The target is a GatB/YqeY domain-containing protein from Anaerolineales, and the sequence used here may be a single domain of it. The site lies mainly on two helical stretches near the C-terminus, where methionines sit among lysine, arginine and acidic side chains. All structures and binding effects described here are computed rather than measured.

Target sequence: MTIKEALDSALKESLKSGDEIRKTTVRMALAAIKQVEVDKRTKLDDDGVISVLQKEVKNRRETIEDAKKAGRPDMVAAVENEIAILELYLPKEMDQAELKAIIEKITSEVGASSLADMGRVMKLVMPQVQGRASGDTISRAVREILNK

Starting antibody Fv: VH: QVQLTESGPGLVAPSQSLSITCTVSGFYSTDAWDHWVRQPPGKGLEWLVVILGDDDTSYNSALKSRLSISKDNSKSQVFLKMNSLQTDDTAMYYCARSYALEYWGQGTTLTVSS VL: DIELTQSPATLSVTPGDSVSLSCRASQSNENVAHWYQQKSHESPRLLIKYDDTLHSGIPSRFSGSGSGTDFTLSINSVETEDFGMYFCQQDYALIVTFGGGTKLEIK

The two are predicted to dock like this:
Amino acid sequence: MTIKEALDSALKESLKSGDEIRKTTVRMALAAIKQVEVDKRTKLDDDGVISVLQKEVKNRRETIEDAKKAGRPDMVAAVENEIAILELYLPKEMDQAELKAIIEKITSEVGASSLADMGRVMKLVMPQVQGRASGDTISRAVREILNK
Amino acid sequence: QVQLTESGPGLVAPSQSLSITCTVSGFYSTDAWDHWVRQPPGKGLEWLVVILGDDDTSYNSALKSRLSISKDNSKSQVFLKMNSLQTDDTAMYYCARSYALEYWGQGTTLTVSS
Amino acid sequence: DIELTQSPATLSVTPGDSVSLSCRASQSNENVAHWYQQKSHESPRLLIKYDDTLHSGIPSRFSGSGSGTDFTLSINSVETEDFGMYFCQQDYALIVTFGGGTKLEIK
């Protein structure tokens, strides 16, 4: 089942249940996907849909910062609920056990044992995991393993 | 967007101390790497120090006796202190963030002059 | 500390030329190089990380290569906005050093 098909099903379910936050959030996500498809004159695959949803999450995190500055905890909570809904349709971040296993294999193969080697390890890890974890997530994991 | 803003005294007399602050706005990670780098007028970049997410530090070997770095995660701020300033410490001072220095502030100018 | 020597100190070119900037490390400790651009009155900008990885948002005309002691930044078909300073950087043993820079200027 594609992510777009899962979103369509979630909209139908939210209409039946009366879950207004889920309904509105899923509808906005589907509209954002459609807008990109119109602009690019193409259908998005799951990778394209993921990119749209990630942008929608990013925009909502910016809204949270504005709402905090305005002293609006009600708005913060509402937008956090929208983010939680969108994240159900995004791939989980790379499994931490998988990331650790990749790093440990590389550090063993190159004989890296301390933070002195961090740049060398990062060079080798990045191509295997880039796109499945952020640079900050990767650098933290590498540092934790090298700084045992 | 992550944004870095340095603030400092601008003009300081010789033998005094520098204290400059980097304020991080936008997404703030407490596990990020925070660097200070300086650039004397018309010259290249000189790295000063980094503080890691667990407050471990690494210092420029030639300057470490005069430098300290600290941070306050509740204020999203990183602090540089440098003692015993001399005229050749006149430079633009930058903060930068991430292991590979992906984010840079605009810099703040320090002039050390009598 | 590992010293980085950049050459040439200045490189004068015409827009459309392709160029290579050299960075040499004083020791072979399996160093990793990062490259930065600095335009007049601006902060440095990361171009290339981990020898050869293009940073997000950087045009594909920039590329990095090399390993060990010798690193190269290449610019294919220089554009007018590319003129400025270029610095290499390494971080072996958590001690960061920058090269002295190469000035790319219009001929």

Numbering is sequential along each chain. Antibody residues carry the prefix HC (heavy chain) or LC (light chain), and unprefixed residues belong to the target. Each mutant is built on, and compared with, the best design so far, called the parent.

HC S98T alters a CDR-H3 serine that hydrogen-bonds to D136. The variant is predicted to be affinity-lowering. The threonine only grazes D136, the pose shifts, and HC W33 loses contact with R143. The added methyl group probably leaves the hydroxyl poorly placed for the bond.

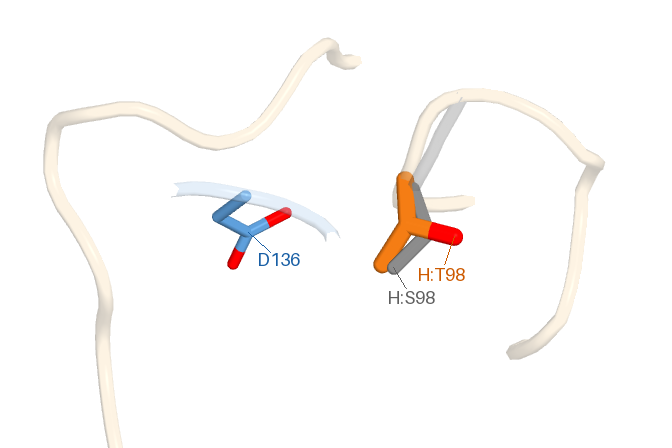
HC S98T beside D136, with the old binder laid onto the new pose; in the close-ups the old side chain is gray, the new one orange and the target blue. The close-ups each come from a single predicted structure, whose polar contacts are dashed; the text goes by what most predictions agree on, which may be fewer bonds.

HC S29K + HC Y99L + LC D51Y + LC A93L changes both chains. HC S29 skims D136, while HC Y99 lies against M118, G119 and M122 and hydrogen-bonds to the G119 backbone. LC D51 forms a salt bridge with K123, and LC A93 a backbone hydrogen bond with A116. The computed affinity declines steeply from the parent's. No reliable pose emerges. Losing the aromatic ring and the salt bridge is a plausible cause, but the four effects cannot be separated.

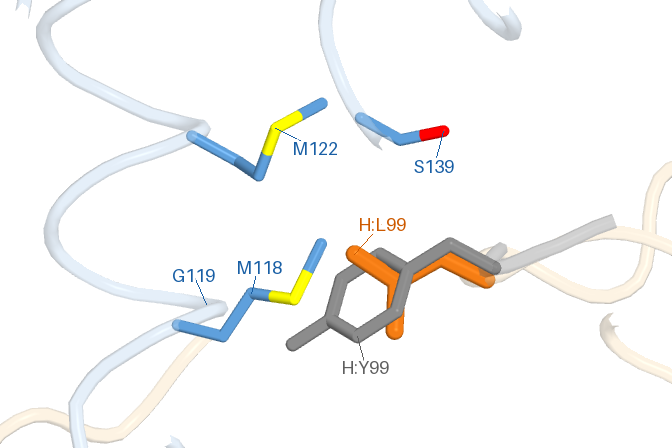
HC Y99L with M118, G119, M122 and S139, the variant laid onto the parent's pose.

In HC S29F + LC Y50A + LC Y92L + LC L94F, the most extensive contact belongs to LC Y50, which rests on M122, K123 and M126. LC L94 touches L115, while HC S29 and LC Y92 only brush D136 and A116, respectively. This mutant is expected to lose much of its affinity. It too cannot be placed with confidence. Alanine could not cover the methionines as tyrosine does, although the other mutations may contribute.

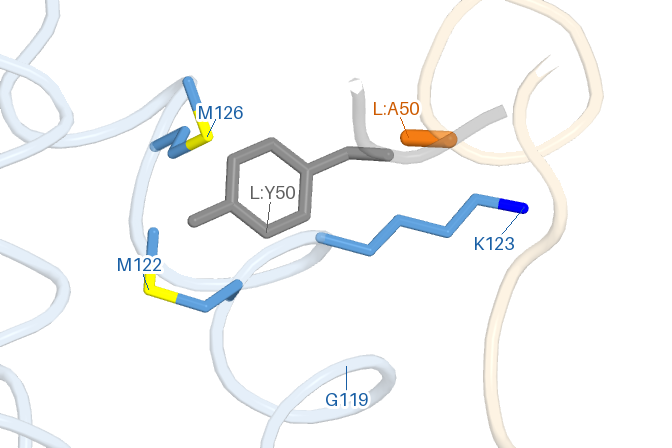
LC Y50A with G119, M122, K123 and M126.

LC A93R replaces the CDR-L3 alanine that touches A116 and shares a backbone hydrogen bond with it. The variant is predicted to be affinity-preserving. Arginine keeps the contact without the hydrogen bond, which suggests that the position has room to spare and does not depend on that bond. The parent is retained.

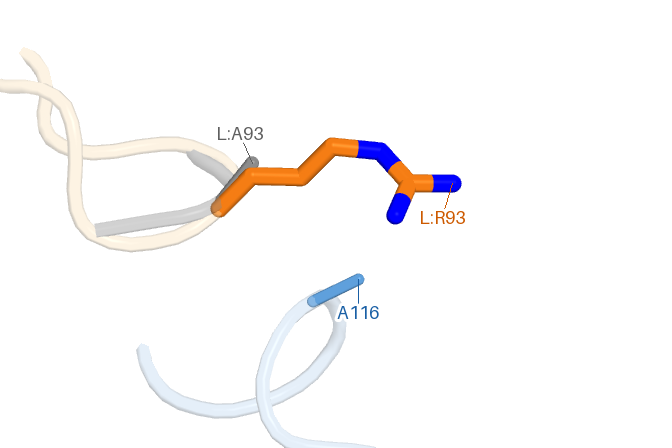
LC A93R beside A116, with the old binder laid onto the new pose.

LC V32Y concerns a CDR-L1 valine seated against G119 and K123. The modelled affinity falls far below the parent's. The tyrosine reaches K123 and M126 and hydrogen-bonds to the K123 backbone, but the pose shifts. HC Y99 leaves G119, and LC Y50 and LC D51 lose their packing against K123. New contacts, of HC Y99 with S139 and LC N31 with G119, do not compensate. Glycine lets the helix approach closely, and a large ring here probably displaces its neighbors.

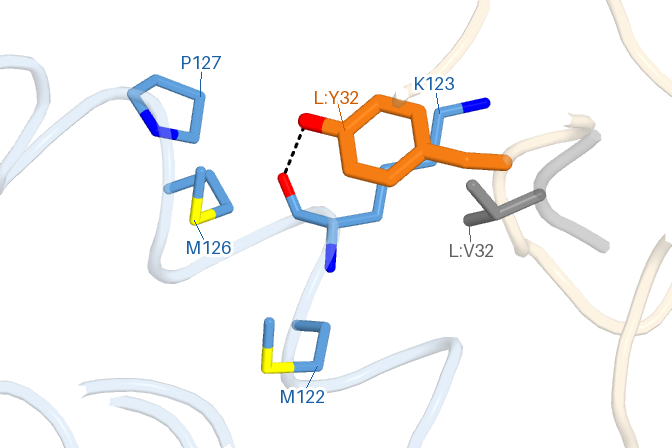
LC V32Y with M122, K123, M126 and P127, the old binder laid onto the new pose.

LC L94N exchanges the CDR-L3 leucine that touches L115 for a polar residue. The mutant is expected to gain affinity, and it becomes the parent. The asparagine hydrogen-bonds to R143, LC A93 moves from A116 to L115, and HC Y99 picks up S139. The amide seems to suit the position because it gives the arginine a polar partner while a neighbor takes over the hydrophobic contact.

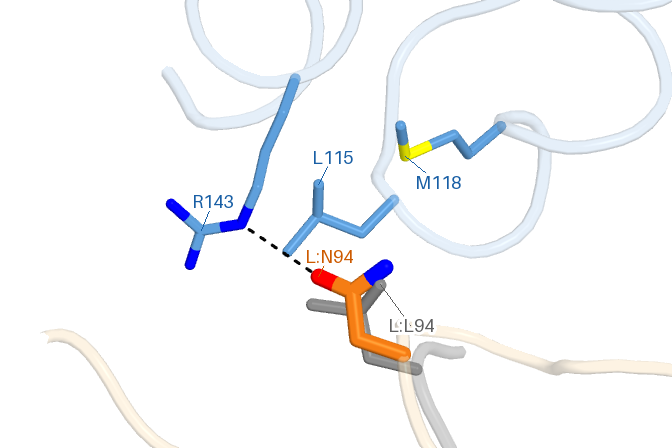
LC L94N with L115, M118 and R143, the old binder laid onto the new pose.

HC Y28N changes a CDR-H1 tyrosine that has no persistent contact with the target. The variant is predicted to leave affinity essentially unchanged and is not kept. The asparagine likewise stays clear of the target, which probably explains the indifference, although HC W33 gains a contact with S139.

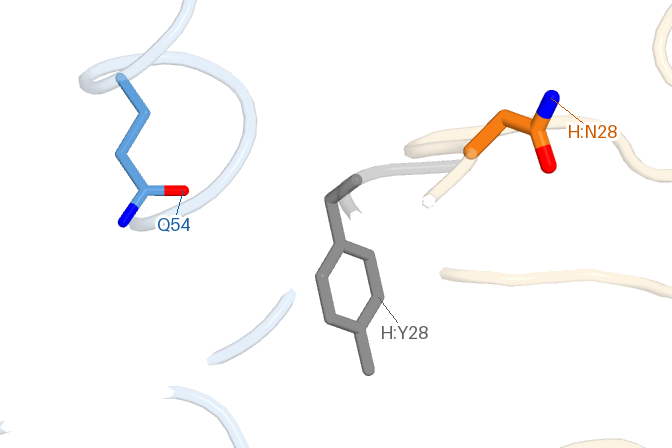
HC Y28N with target residue Q54.

HC D31A removes a CDR-H1 carboxylate that lies against D136 and R140 and forms a salt bridge with the latter. The computed affinity shows no real departure from the parent, which stays in place. Alanine still touches both residues, and HC S29 gains a hydrogen bond to D136. The bridge may be worth little because the aspartate also sits near the like charge of D136, or the new bond may offset its loss.

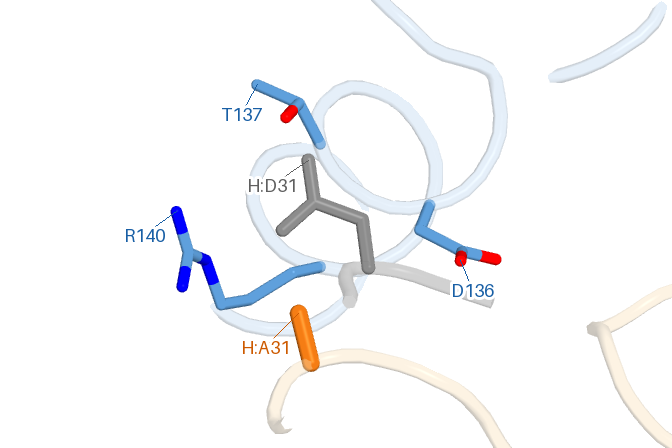
HC D31A with D136, T137 and R140.

HC L52F + HC G53H + LC V32P + LC D91E spans both helices. In CDR-H2, HC L52 rests on R143 and HC G53 just reaches R140. LC V32 meets G119 and K123, and LC D91 has no lasting contact. The mutant is expected to gain affinity, and all four mutations are carried forward. HC F52 stays on R143, while HC H53 lies along R140 and hydrogen-bonds to E144. LC P32 keeps the valine's contacts, and LC E91 brushes M118 and G119.

Nearby, HC D31 gains a hydrogen bond to T137, HC W33 reaches S139 and LC N31 meets G119. In exchange, HC D54 loses its salt bridge with R143, HC D56 its packing there, and HC Y99 its contact with S139. Rings pair well with arginine and proline is compact enough to face G119, but no single mutation can be credited.

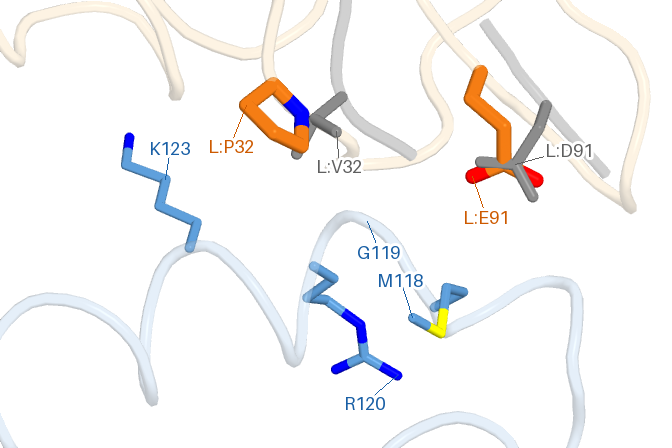
LC V32P + LC D91E with M118, G119, R120 and K123.

HC F27Y + HC F52L + LC P32F + LC D51R alters HC F27, which has no regular target contact, along with the phenylalanine on R143, the proline on G119 and K123, and the aspartate paired with K123. The variant is predicted to be strongly affinity-lowering. HC Y27 remains uninvolved and HC L52 still touches R143. LC F32 contacts K123 but not G119, and LC R51 puts a positive charge beside the lysine. LC D52 takes up the salt bridge, but among other rearrangements LC Y50 loses M126. Repulsion and crowding are likely causes, though neither is isolated.

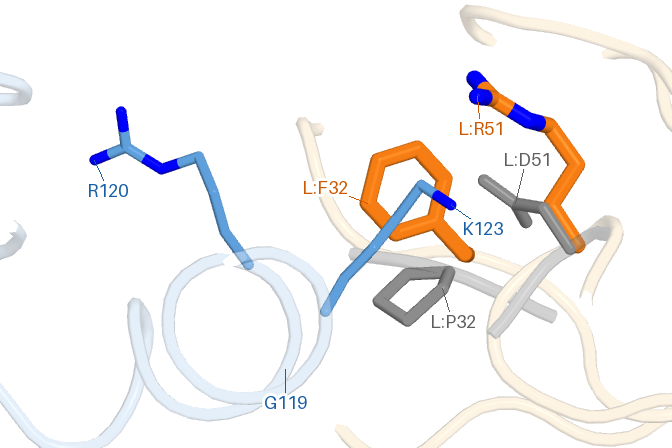
LC P32F + LC D51R with G119, R120 and K123, the old binder laid onto the new pose.

HC F52Q + LC P32L + LC D51Y + LC N94D replaces two partners of R143, HC F52 and LC N94, and two of K123, LC P32 and LC D51. The modelled affinity drops sharply from the parent's. No dependable pose is found, so contacts cannot explain the result. It is at least consistent with the earlier losses in mutants that enlarge LC 32 or remove the charge at LC 51.

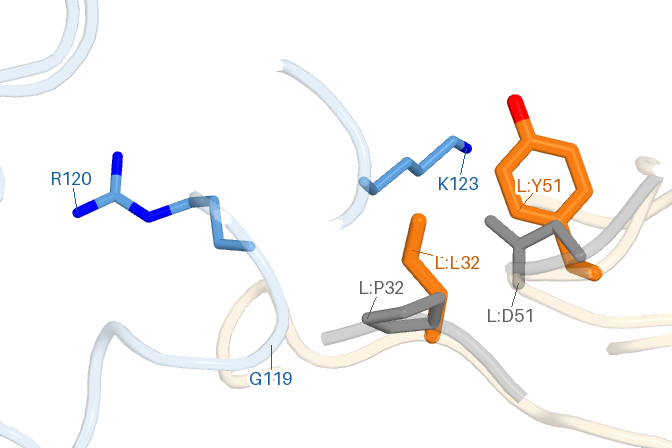
LC P32L + LC D51Y with G119, R120 and K123, the variant laid onto the parent's pose.

HC A32S + HC F52H + HC H53G + LC P32V changes an alanine touching D136, the phenylalanine on R143, the histidine spanning R140 and E144, and the proline against G119 and K123. The mutant is expected to lose affinity. LC V32 matches the proline's contacts, HC H52 hydrogen-bonds to R143, and HC D54 regains its salt bridge. However, HC G53 no longer engages the target and HC S32 only skims D136. HC S98 loses its bond to D136, and HC D31 lets go of D136 and its bond to T137. The weaker hold on this helix probably accounts for the decline, without singling out one mutation.

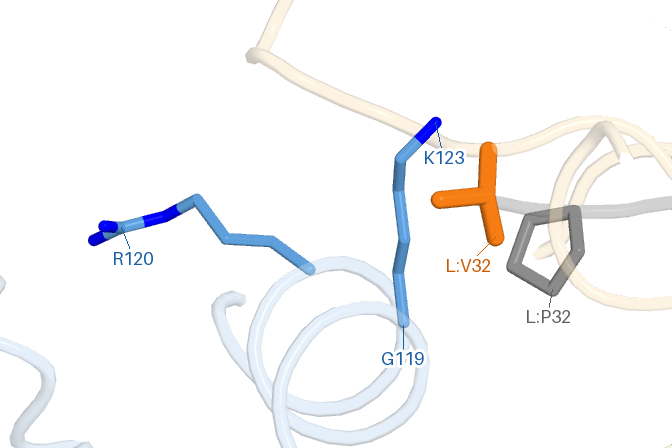
LC P32V with G119, R120 and K123.

HC G26P replaces a CDR-H1 glycine that makes no sustained contact. The variant is predicted to be affinity-preserving and is not adopted. The proline grazes V36 and K40, outside the main site, apparently too lightly to matter.

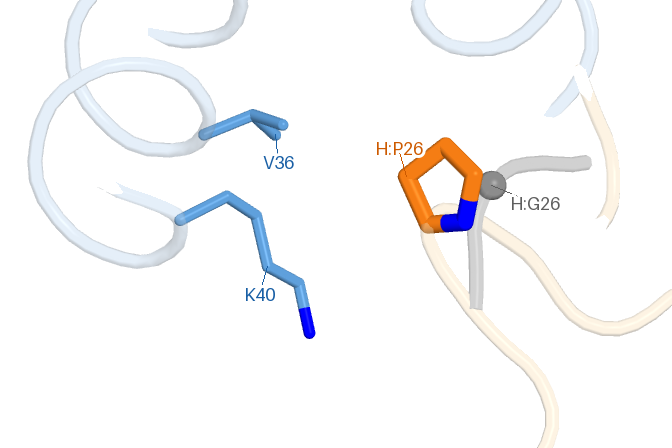
HC G26P with V36 and K40, the old binder laid onto the new pose.

LC N31D puts a charge on a CDR-L1 asparagine that touches G119 and hydrogen-bonds to the R120 backbone. The computed affinity stays level with the parent's, and the parent stands. The aspartate only brushes A116, G119 and R120, and LC D51 loses its packing against K123. That lysine gains a backbone hydrogen bond from LC Y50 and a salt bridge with LC D52, so the changes may cancel.

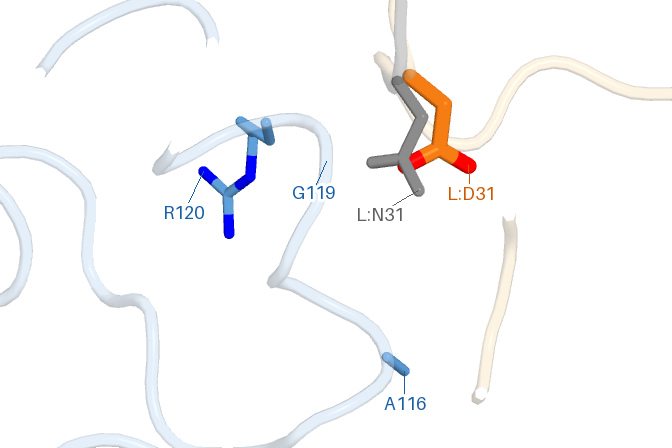
LC N31D with A116, G119 and R120, the old binder laid onto the new pose.

The best design overall is therefore HC L52F + HC G53H + LC V32P + LC D91E + LC L94N. Its interface is modelled with confidence, and its predicted binding is far better than that of the starting antibody.

Final design: VH: QVQLTESGPGLVAPSQSLSITCTVSGFYSTDAWDHWVRQPPGKGLEWLVVIFHDDDTSYNSALKSRLSISKDNSKSQVFLKMNSLQTDDTAMYYCARSYALEYWGQGTTLTVSS VL: DIELTQSPATLSVTPGDSVSLSCRASQSNENPAHWYQQKSHESPRLLIKYDDTLHSGIPSRFSGSGSGTDFTLSINSVETEDFGMYFCQQEYANIVTFGGGTKLEIK

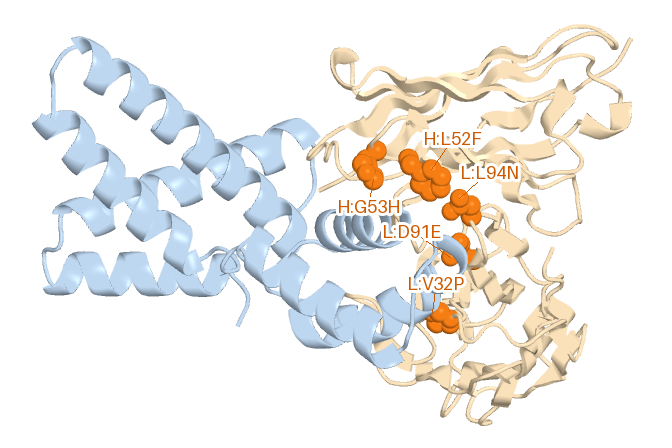
The final complex, with the target pale blue, the binder pale orange and side chains that differ from the start as orange spheres.

Taken together, the predictions favor a binder that covers the methionines with aromatic rings and gives the surrounding charges polar partners. HC W33, HC Y99 and LC Y50 cover M118, M122 and M126, while LC E30 and LC D51 pair with R120 and K123. D136 is better served by serine than threonine at HC 98, and R143 by asparagine than leucine at LC 94, with HC D56 supplying a salt bridge. Phenylalanine at HC 52 and histidine at HC 53 suit R143, R140 and E144, although their support comes only from combined mutations. LC 32 calls for a compact valine or proline against G119.

The predictions disfavor bulk at LC 32 and, on the less direct evidence of combined mutations, a positive or aromatic residue at LC 51 or loss of the tyrosines at HC 99 and LC 50. HC 26, HC 28, HC 31, LC 31 and LC 93 tolerate the substitutions tried, so even a modelled salt bridge or hydrogen bond need not be essential.